# Editing a minibinder against an HTH LytTR-type domain

The target is an HTH LytTR-type domain-containing protein from Draconibacterium.

Target sequence: MQRIIITTARYSELVNTQTIVYCKAEGSYTRLVLENNKQILISRNLSWLENFIESSLFIRPHRSFLVNLGYINRVFVNEGKIGLTKGVDIPVSRYKSKQVLEALHKFCLE

Starting binder: MIALSDLPIPEPVRRAVEEVFREYGADPDALQVSSSEKERAPRIGGLRAYAEYEGDDPVALYVLDANDEPVLTVAFEPPQ

In silico complex, binder last:
Amino acid sequence: MQRIIITTARYSELVNTQTIVYCKAEGSYTRLVLENNKQILISRNLSWLENFIESSLFIRPHRSFLVNLGYINRVFVNEGKIGLTKGVDIPVSRYKSKQVLEALHKFCLE
Amino acid sequence: MIALSDLPIPEPVRRAVEEVFREYGADPDALQVSSSEKERAPRIGGLRAYAEYEGDDPVALYVLDANDEPVLTVAFEPPQ
Repeated sequence: MQRIIITTARYSELVNTQTIVYCKAEGSYTRLVLENNKQILISRNLSWLENFIESSLFIRPHRSFLVNLGYINRVFVNEGKIGLTKGVDIPVSRYKSKQVLEALHKFCLE
Repeated sequence: MIALSDLPIPEPVRRAVEEVFREYGADPDALQVSSSEKERAPRIGGLRAYAEYEGDDPVALYVLDANDEPVLTVAFEPPQ
């Protein structure tokens, strides 16, 4: 079970990566959306975070989103999007569709 | 206390706070941000917010639910 450390001015928060539902790019910031309606905003871009986590649990279906495979409920094949457990729809770049499906097949069948 | 619009924070931070308050059915234009957890800003939508300062500069921001549990934490410093 992988944990990451997120440091604020007063403390370091230990975050289990399995509790991260998805991450959204917001310019030079990244928003981490966790379980239980919790969010963390960090001053690192999404590409940095993707490399920092370095986990096959996550996939990058779009330049603005990093998604935990365990929270994907639906794939909308003809609409280029995936649906998450919280009712959030994430776009899938047309060049990423095959990679997303392959990752889900490995995750779900294993 | 200071209005969210007057808080000297980056726009992605301001937008993230606004989005959380809207998710709880609150108008972020009415939000007053206190300068410590102990200074109780009025709640809107069941939420309140406070910032921590070093001098005049905000260095962290927290949005708390009705149980004073964080629902948004803003880290102005890079992760380690």

Every structure and binding outcome described here is a computer prediction, not a measurement.

## Step 1: A16E and P79Y

With A16E and P79Y, predicted binding moves sharply downward. The binder's Ala16, in helix 1, originally grazes target Arg31 and Leu41, while its loop residue Pro79 rests against target Ile42, Arg44 and Trp48. The variant has no reliable docked position, and either edit could be responsible.

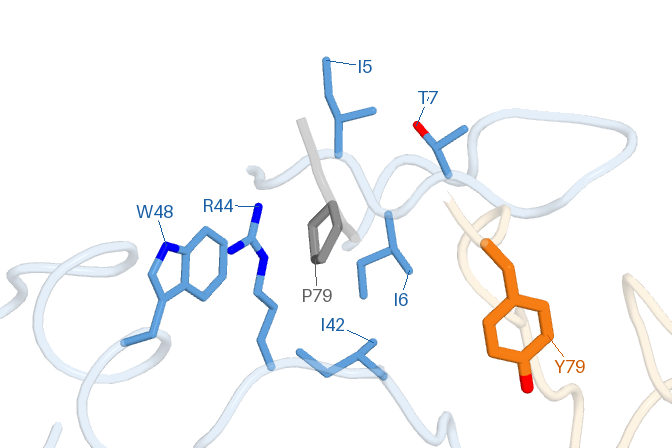
P79Y overlaid on the earlier pose near target Ile42, Arg44 and Trp48, with the old side chain gray, the new one orange and target residues blue. Only one of the repeated predictions is pictured each time, with dashes for its possible hydrogen bonds; the text goes by what most predictions agree on, which may be fewer bonds.

## Step 2: A16W

Modelling A16W suggests much poorer binding. Again no dependable pose emerges. Alanine only just reaches target Arg31 and Leu41, but the gap is probably too small for tryptophan's two rings.

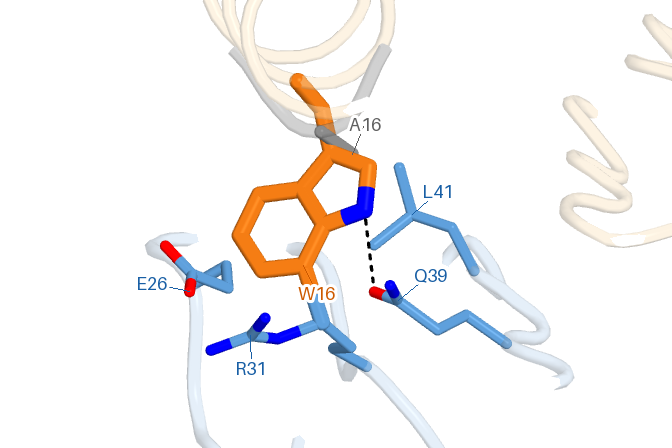
A16W with target Glu26, Arg31, Gln39 and Leu41.

## Step 3: V71P and L72P

Predicted binding deteriorates greatly after V71P and L72P. In binder strand 3, Val71 makes a backbone hydrogen bond with target Gln39, and Leu72 lies against that same residue. Proline lacks a backbone NH and fits strands poorly, which may explain why the variant finds no convincing pose.

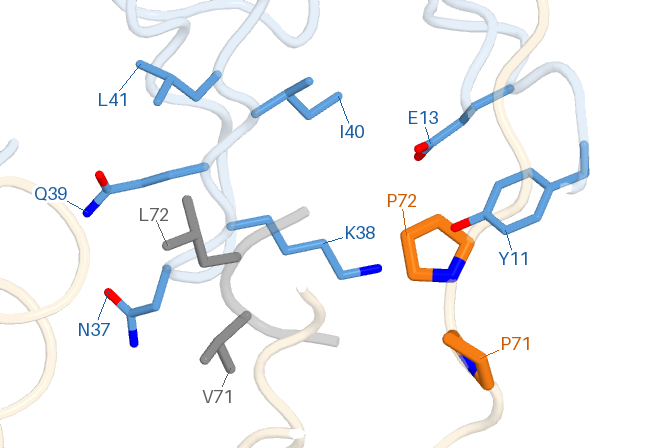
V71P and L72P overlaid on the earlier pose beside target Lys38, Gln39 and Ile40.

## Step 4: F21L and A75E

For F21L with A75E, predicted binding holds roughly level. Helix position 21 has no steady target contact either way. In strand 3, Glu75 keeps alanine's backbone bond to target Leu41 and trades packing on Thr8 for hydrogen bonds to Ser43 and Tyr29. Meanwhile, binder Pro12 leaves target Tyr29 and binder Val13 leaves Leu41, so gains and losses may cancel. The starting design remains the current lead.

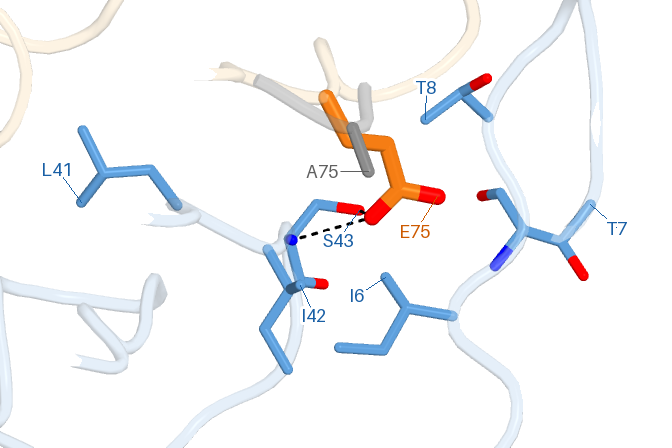
A75E with target Thr8, Leu41 and Ser43.

## Step 5: L72Y

Modelling L72Y points to far weaker binding. Leucine lies against target Gln39, whereas tyrosine yields no trustworthy pose. A large aromatic ring may crowd the paired strands.

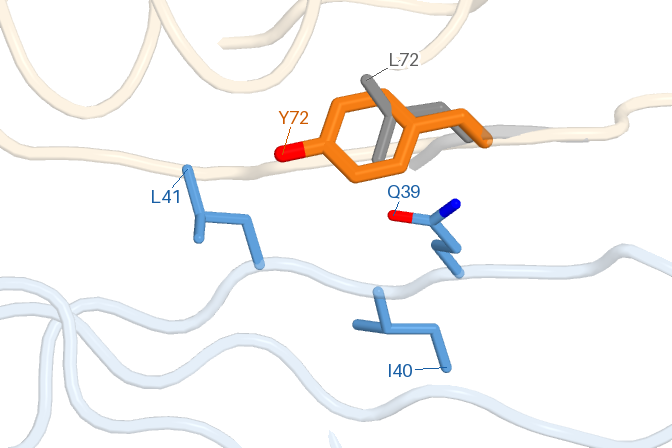
L72Y overlaid on the earlier pose near target Gln39, Ile40 and Leu41.

## Step 6: V74Y

Expected binding falls steeply after V74Y. Binder Val74, also in strand 3, makes a hydrophobic contact with target Leu41. With tyrosine the placement becomes uncertain, plausibly because the space suits only a compact side chain.

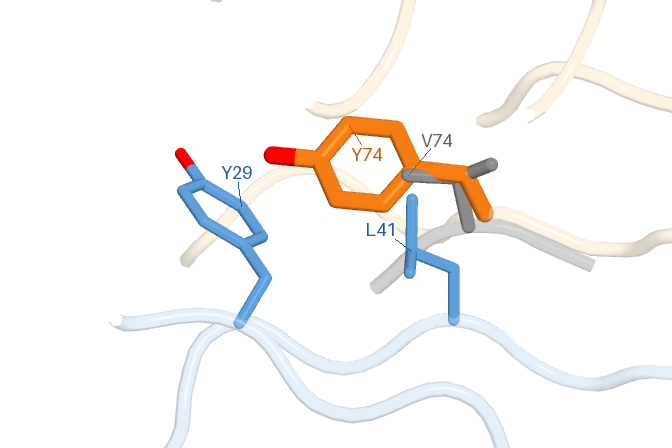
V74Y with target Tyr29 and Leu41.

## Step 7: V13P

With V13P, predicted binding moves sharply upward. Both valine and proline sit against target Tyr29 and Leu41, so the contacts alone do not explain the gain. Proline is often comfortable in a helix's first turn, and its rigid ring may steady this end of helix 1. This variant becomes the current lead.

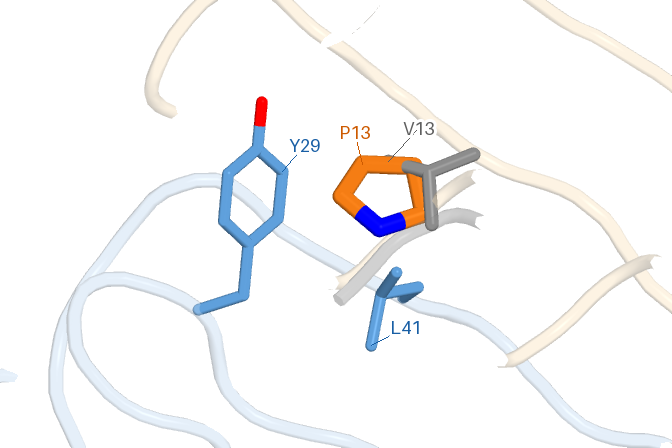
V13P with target Tyr29 and Leu41.

## Step 8: E77R and P79L

Modelling E77R with P79L suggests better binding. Loop position 77 only brushes target Ser43 before and after, and loses a faint contact with Thr7. Leu79 keeps proline's contacts with target Ile42 and Trp48 and its backbone bond to Arg44, but exchanges packing on Arg44 for Ile6. Binder Phe76 gains a backbone bond to target Ser43. Leucine suits this hydrophobic patch, though either edit could supply the gain. Both join the current lead.

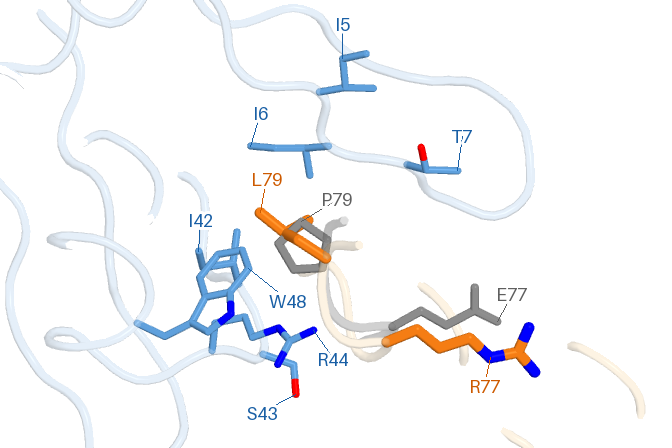
P79L and E77R with target Ile6, Ile42, Ser43, Arg44 and Trp48.

## Step 9: R15Q and E52Q

Predicted binding remains comparable after R15Q and E52Q. Helix position 15 gives up a marginal contact with target Glu26. In strand 1, Gln52 still lies against target Ala9 and Arg10, but being neutral it loses glutamate's salt bridge to Arg10. That bridge therefore seems dispensable. Neither edit is kept.

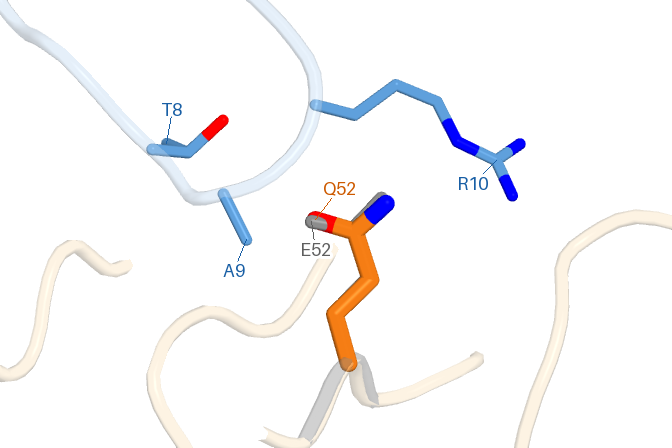
E52Q with target Thr8, Ala9 and Arg10.

## Step 10: P13E

For P13E, the direction of predicted binding is steeply downward. Glutamate still touches target Tyr29 and Leu41, but binder Pro12 loses Tyr29 and binder Ala75 loses its backbone bond with target Ser43. A flexible, charged side chain probably suits this largely nonpolar spot poorly.

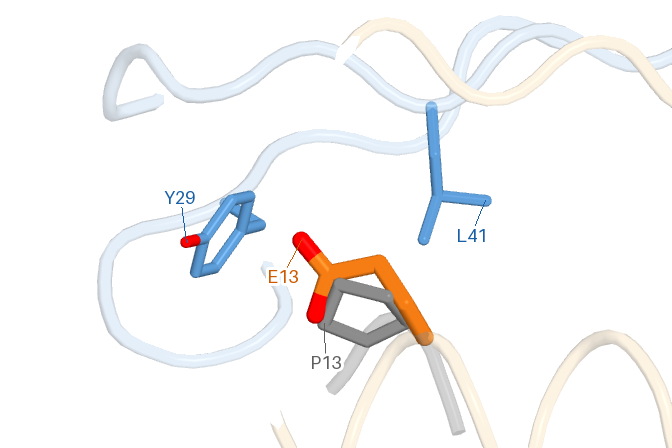
P13E with target Tyr29 and Leu41.

## Step 11: D57E

Modelling D57E suggests essentially unchanged binding. This strand 2 position keeps its negative charge and has no lasting target contact with either residue. The current lead stands.

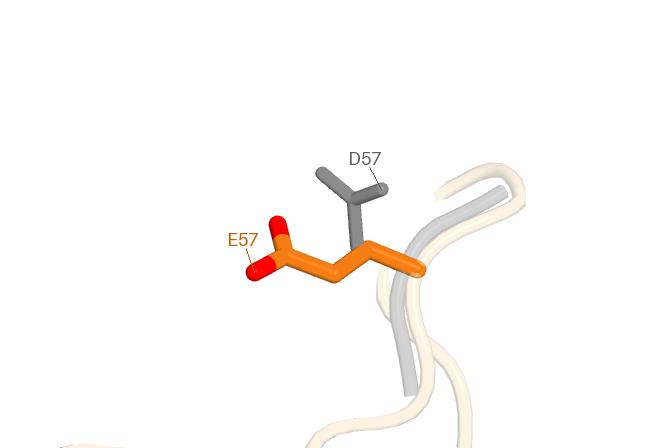
D57E, with no target residue close enough to be drawn.

## Step 12: P13L and E37K

Binding is predicted to deteriorate badly after P13L and E37K. In the current lead, Pro13 sits against target Tyr29 and Leu41, and loop residue Glu37 skims target Arg10. The variant cannot be placed with confidence. Leucine may fit less well than proline, or lysine may repel Arg10, and this step cannot separate the two.

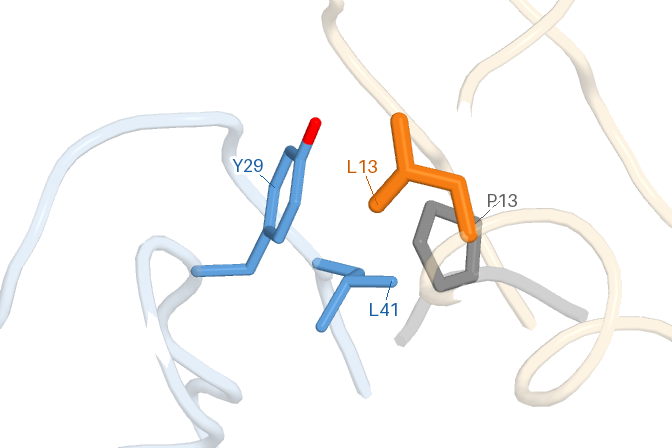
P13L with target Tyr29 and Leu41.

## Step 13: A16V and Y50Q

With A16V and Y50Q, predicted binding moves upward. Where alanine barely reaches target Leu41, Val16 settles against both Leu41 and Glu26. Strand 1 position 50 drops a slight contact with target Arg10, and binder Leu79 loses target Ile6. Valine plausibly fills a gap that tryptophan overfills, although Y50Q may also contribute. Both edits enter the current lead.

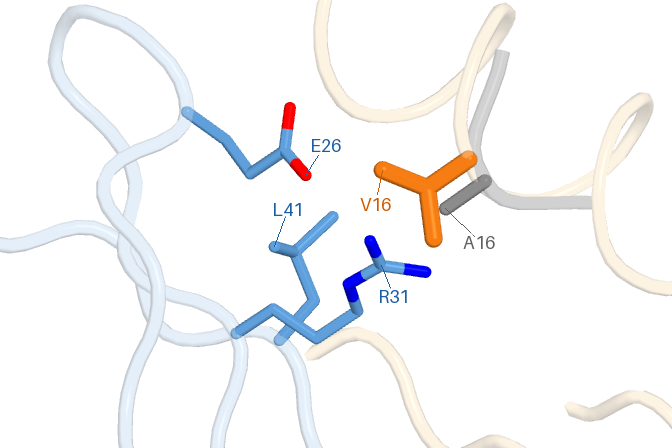
A16V with target Glu26, Arg31 and Leu41.

## Step 14: L79F

Modelling L79F suggests about the same binding. Leu79 now touches target Ile4, Ile42 and Trp48. Phenylalanine keeps the last two and reaches Ile6, Arg44 and Phe52, but loses Ile4 and the backbone bond to Arg44. Contacts shift elsewhere too, with binder Pro13 leaving target Leu41. The patch apparently accepts a larger ring without rewarding it, and leucine stays.

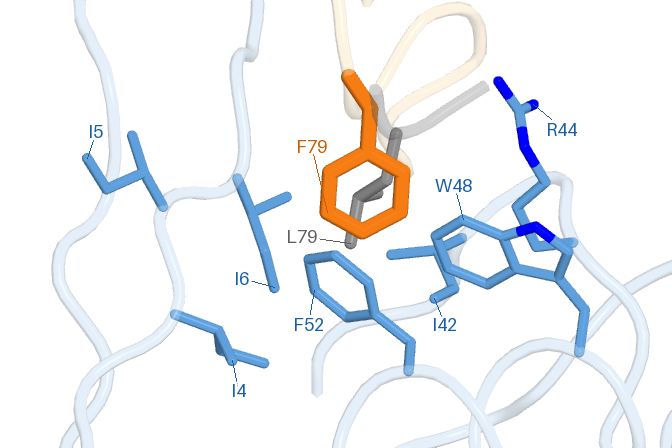
L79F with target Ile4, Ile6, Ile42, Arg44, Trp48 and Phe52.

## Step 15: P13I and V71A

Expected binding deteriorates after P13I and V71A. Ile13 retains target Tyr29 and Leu41, and Ala71 retains the backbone bond with target Gln39. However, binder Pro12 and Phe76 both lose target Tyr29, and new contacts with Thr8, Ala9 and Leu41 apparently do not compensate. This fits a preference for proline at 13, though alanine's weaker strand propensity could also matter.

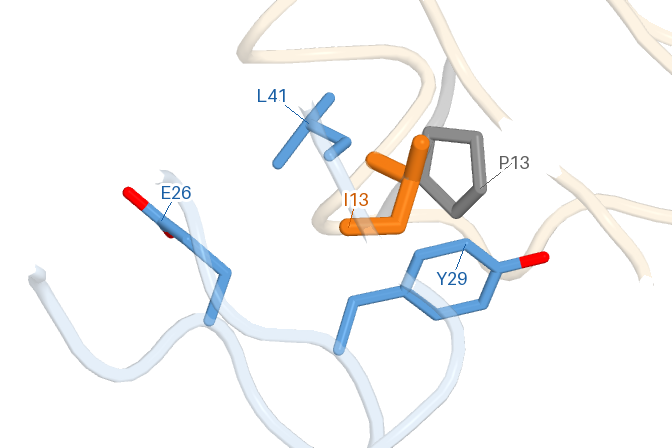
P13I with target Glu26, Tyr29 and Leu41.

## Step 16: L79P

For L79P, predicted binding shows no clear movement. The restored proline covers target Ile4, Ile42 and Trp48 as leucine does and adds packing on Arg44, while binder Phe76 loses its bond to target Ser43. This hints that leucine alone does not account for the gain in step 8. The current lead keeps Leu79.

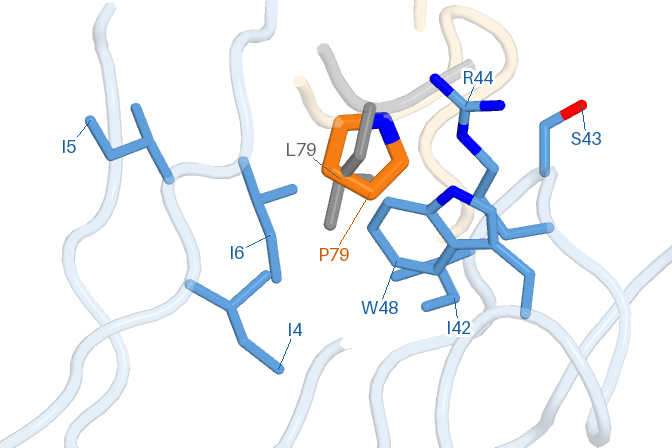
L79P with target Ile4, Ile42, Arg44 and Trp48.

## Step 17: T73I and P78T

Modelling T73I with P78T suggests poorer binding. In strand 3, Ile73 preserves the backbone bonds with target Gln39 and Leu41 and adds contact with Lys38. Loop residue Thr78 stays against target Arg44 and replaces proline's packing on Ser43 with a backbone hydrogen bond. Binder Leu79 loses its bond to Arg44, perhaps because the loop loosens, though neither edit is tested alone. Both are dropped.

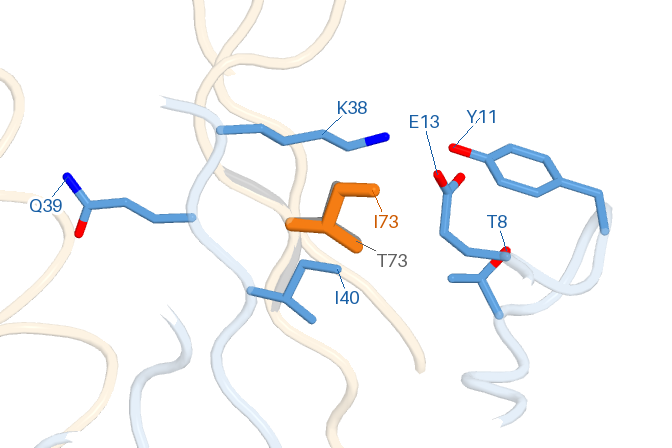
T73I with target Lys38, Gln39 and Ile40.

## What this target wants from a binder

The best design comes from step 13 and carries V13P, A16V, Y50Q, E77R and P79L. It has a confidently modelled interface and is predicted to bind far better than the start.

Final binder: MIALSDLPIPEPPRRVVEEVFREYGADPDALQVSSSEKERAPRIGGLRAQAEYEGDDPVALYVLDANDEPVLTVAFRPLQ

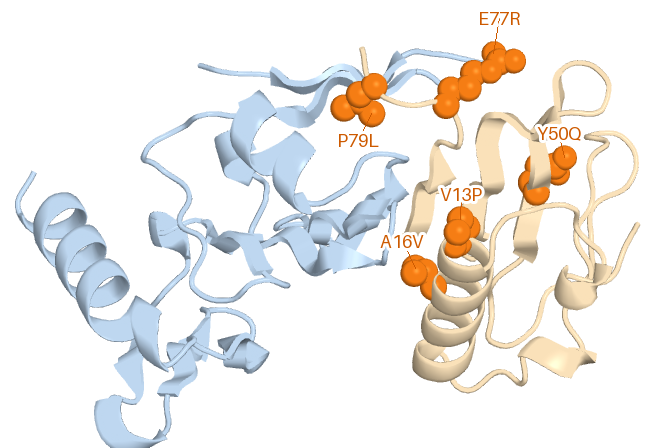
The final complex, with the target pale blue, the binder pale orange and side chains that differ from the start as orange spheres.

The predictions favor a binder strand whose positions 71, 73 and 75 pair through the backbone with target Gln39, Leu41 and Ser43. Between them, they favor modest aliphatic side chains, Leu72 and Val74, and disfavor tyrosine at either site or prolines at 71 and 72 together.

Against target Tyr29 and Leu41, they favor a compact, nonpolar helix face. Proline at binder position 13 is the clearest single gain, and glutamate there is costly. Position 16 appears to suit a small residue such as valine, but not tryptophan.

At binder position 79, leucine, proline and phenylalanine all cover the hydrophobic patch around target Ile42 and Trp48 with similar predicted binding, and the neighboring Pro78 may be worth keeping. Extra bulk there or extra hydrogen bonds at 75 bring no evident benefit, and the salt bridge to target Arg10 appears optional.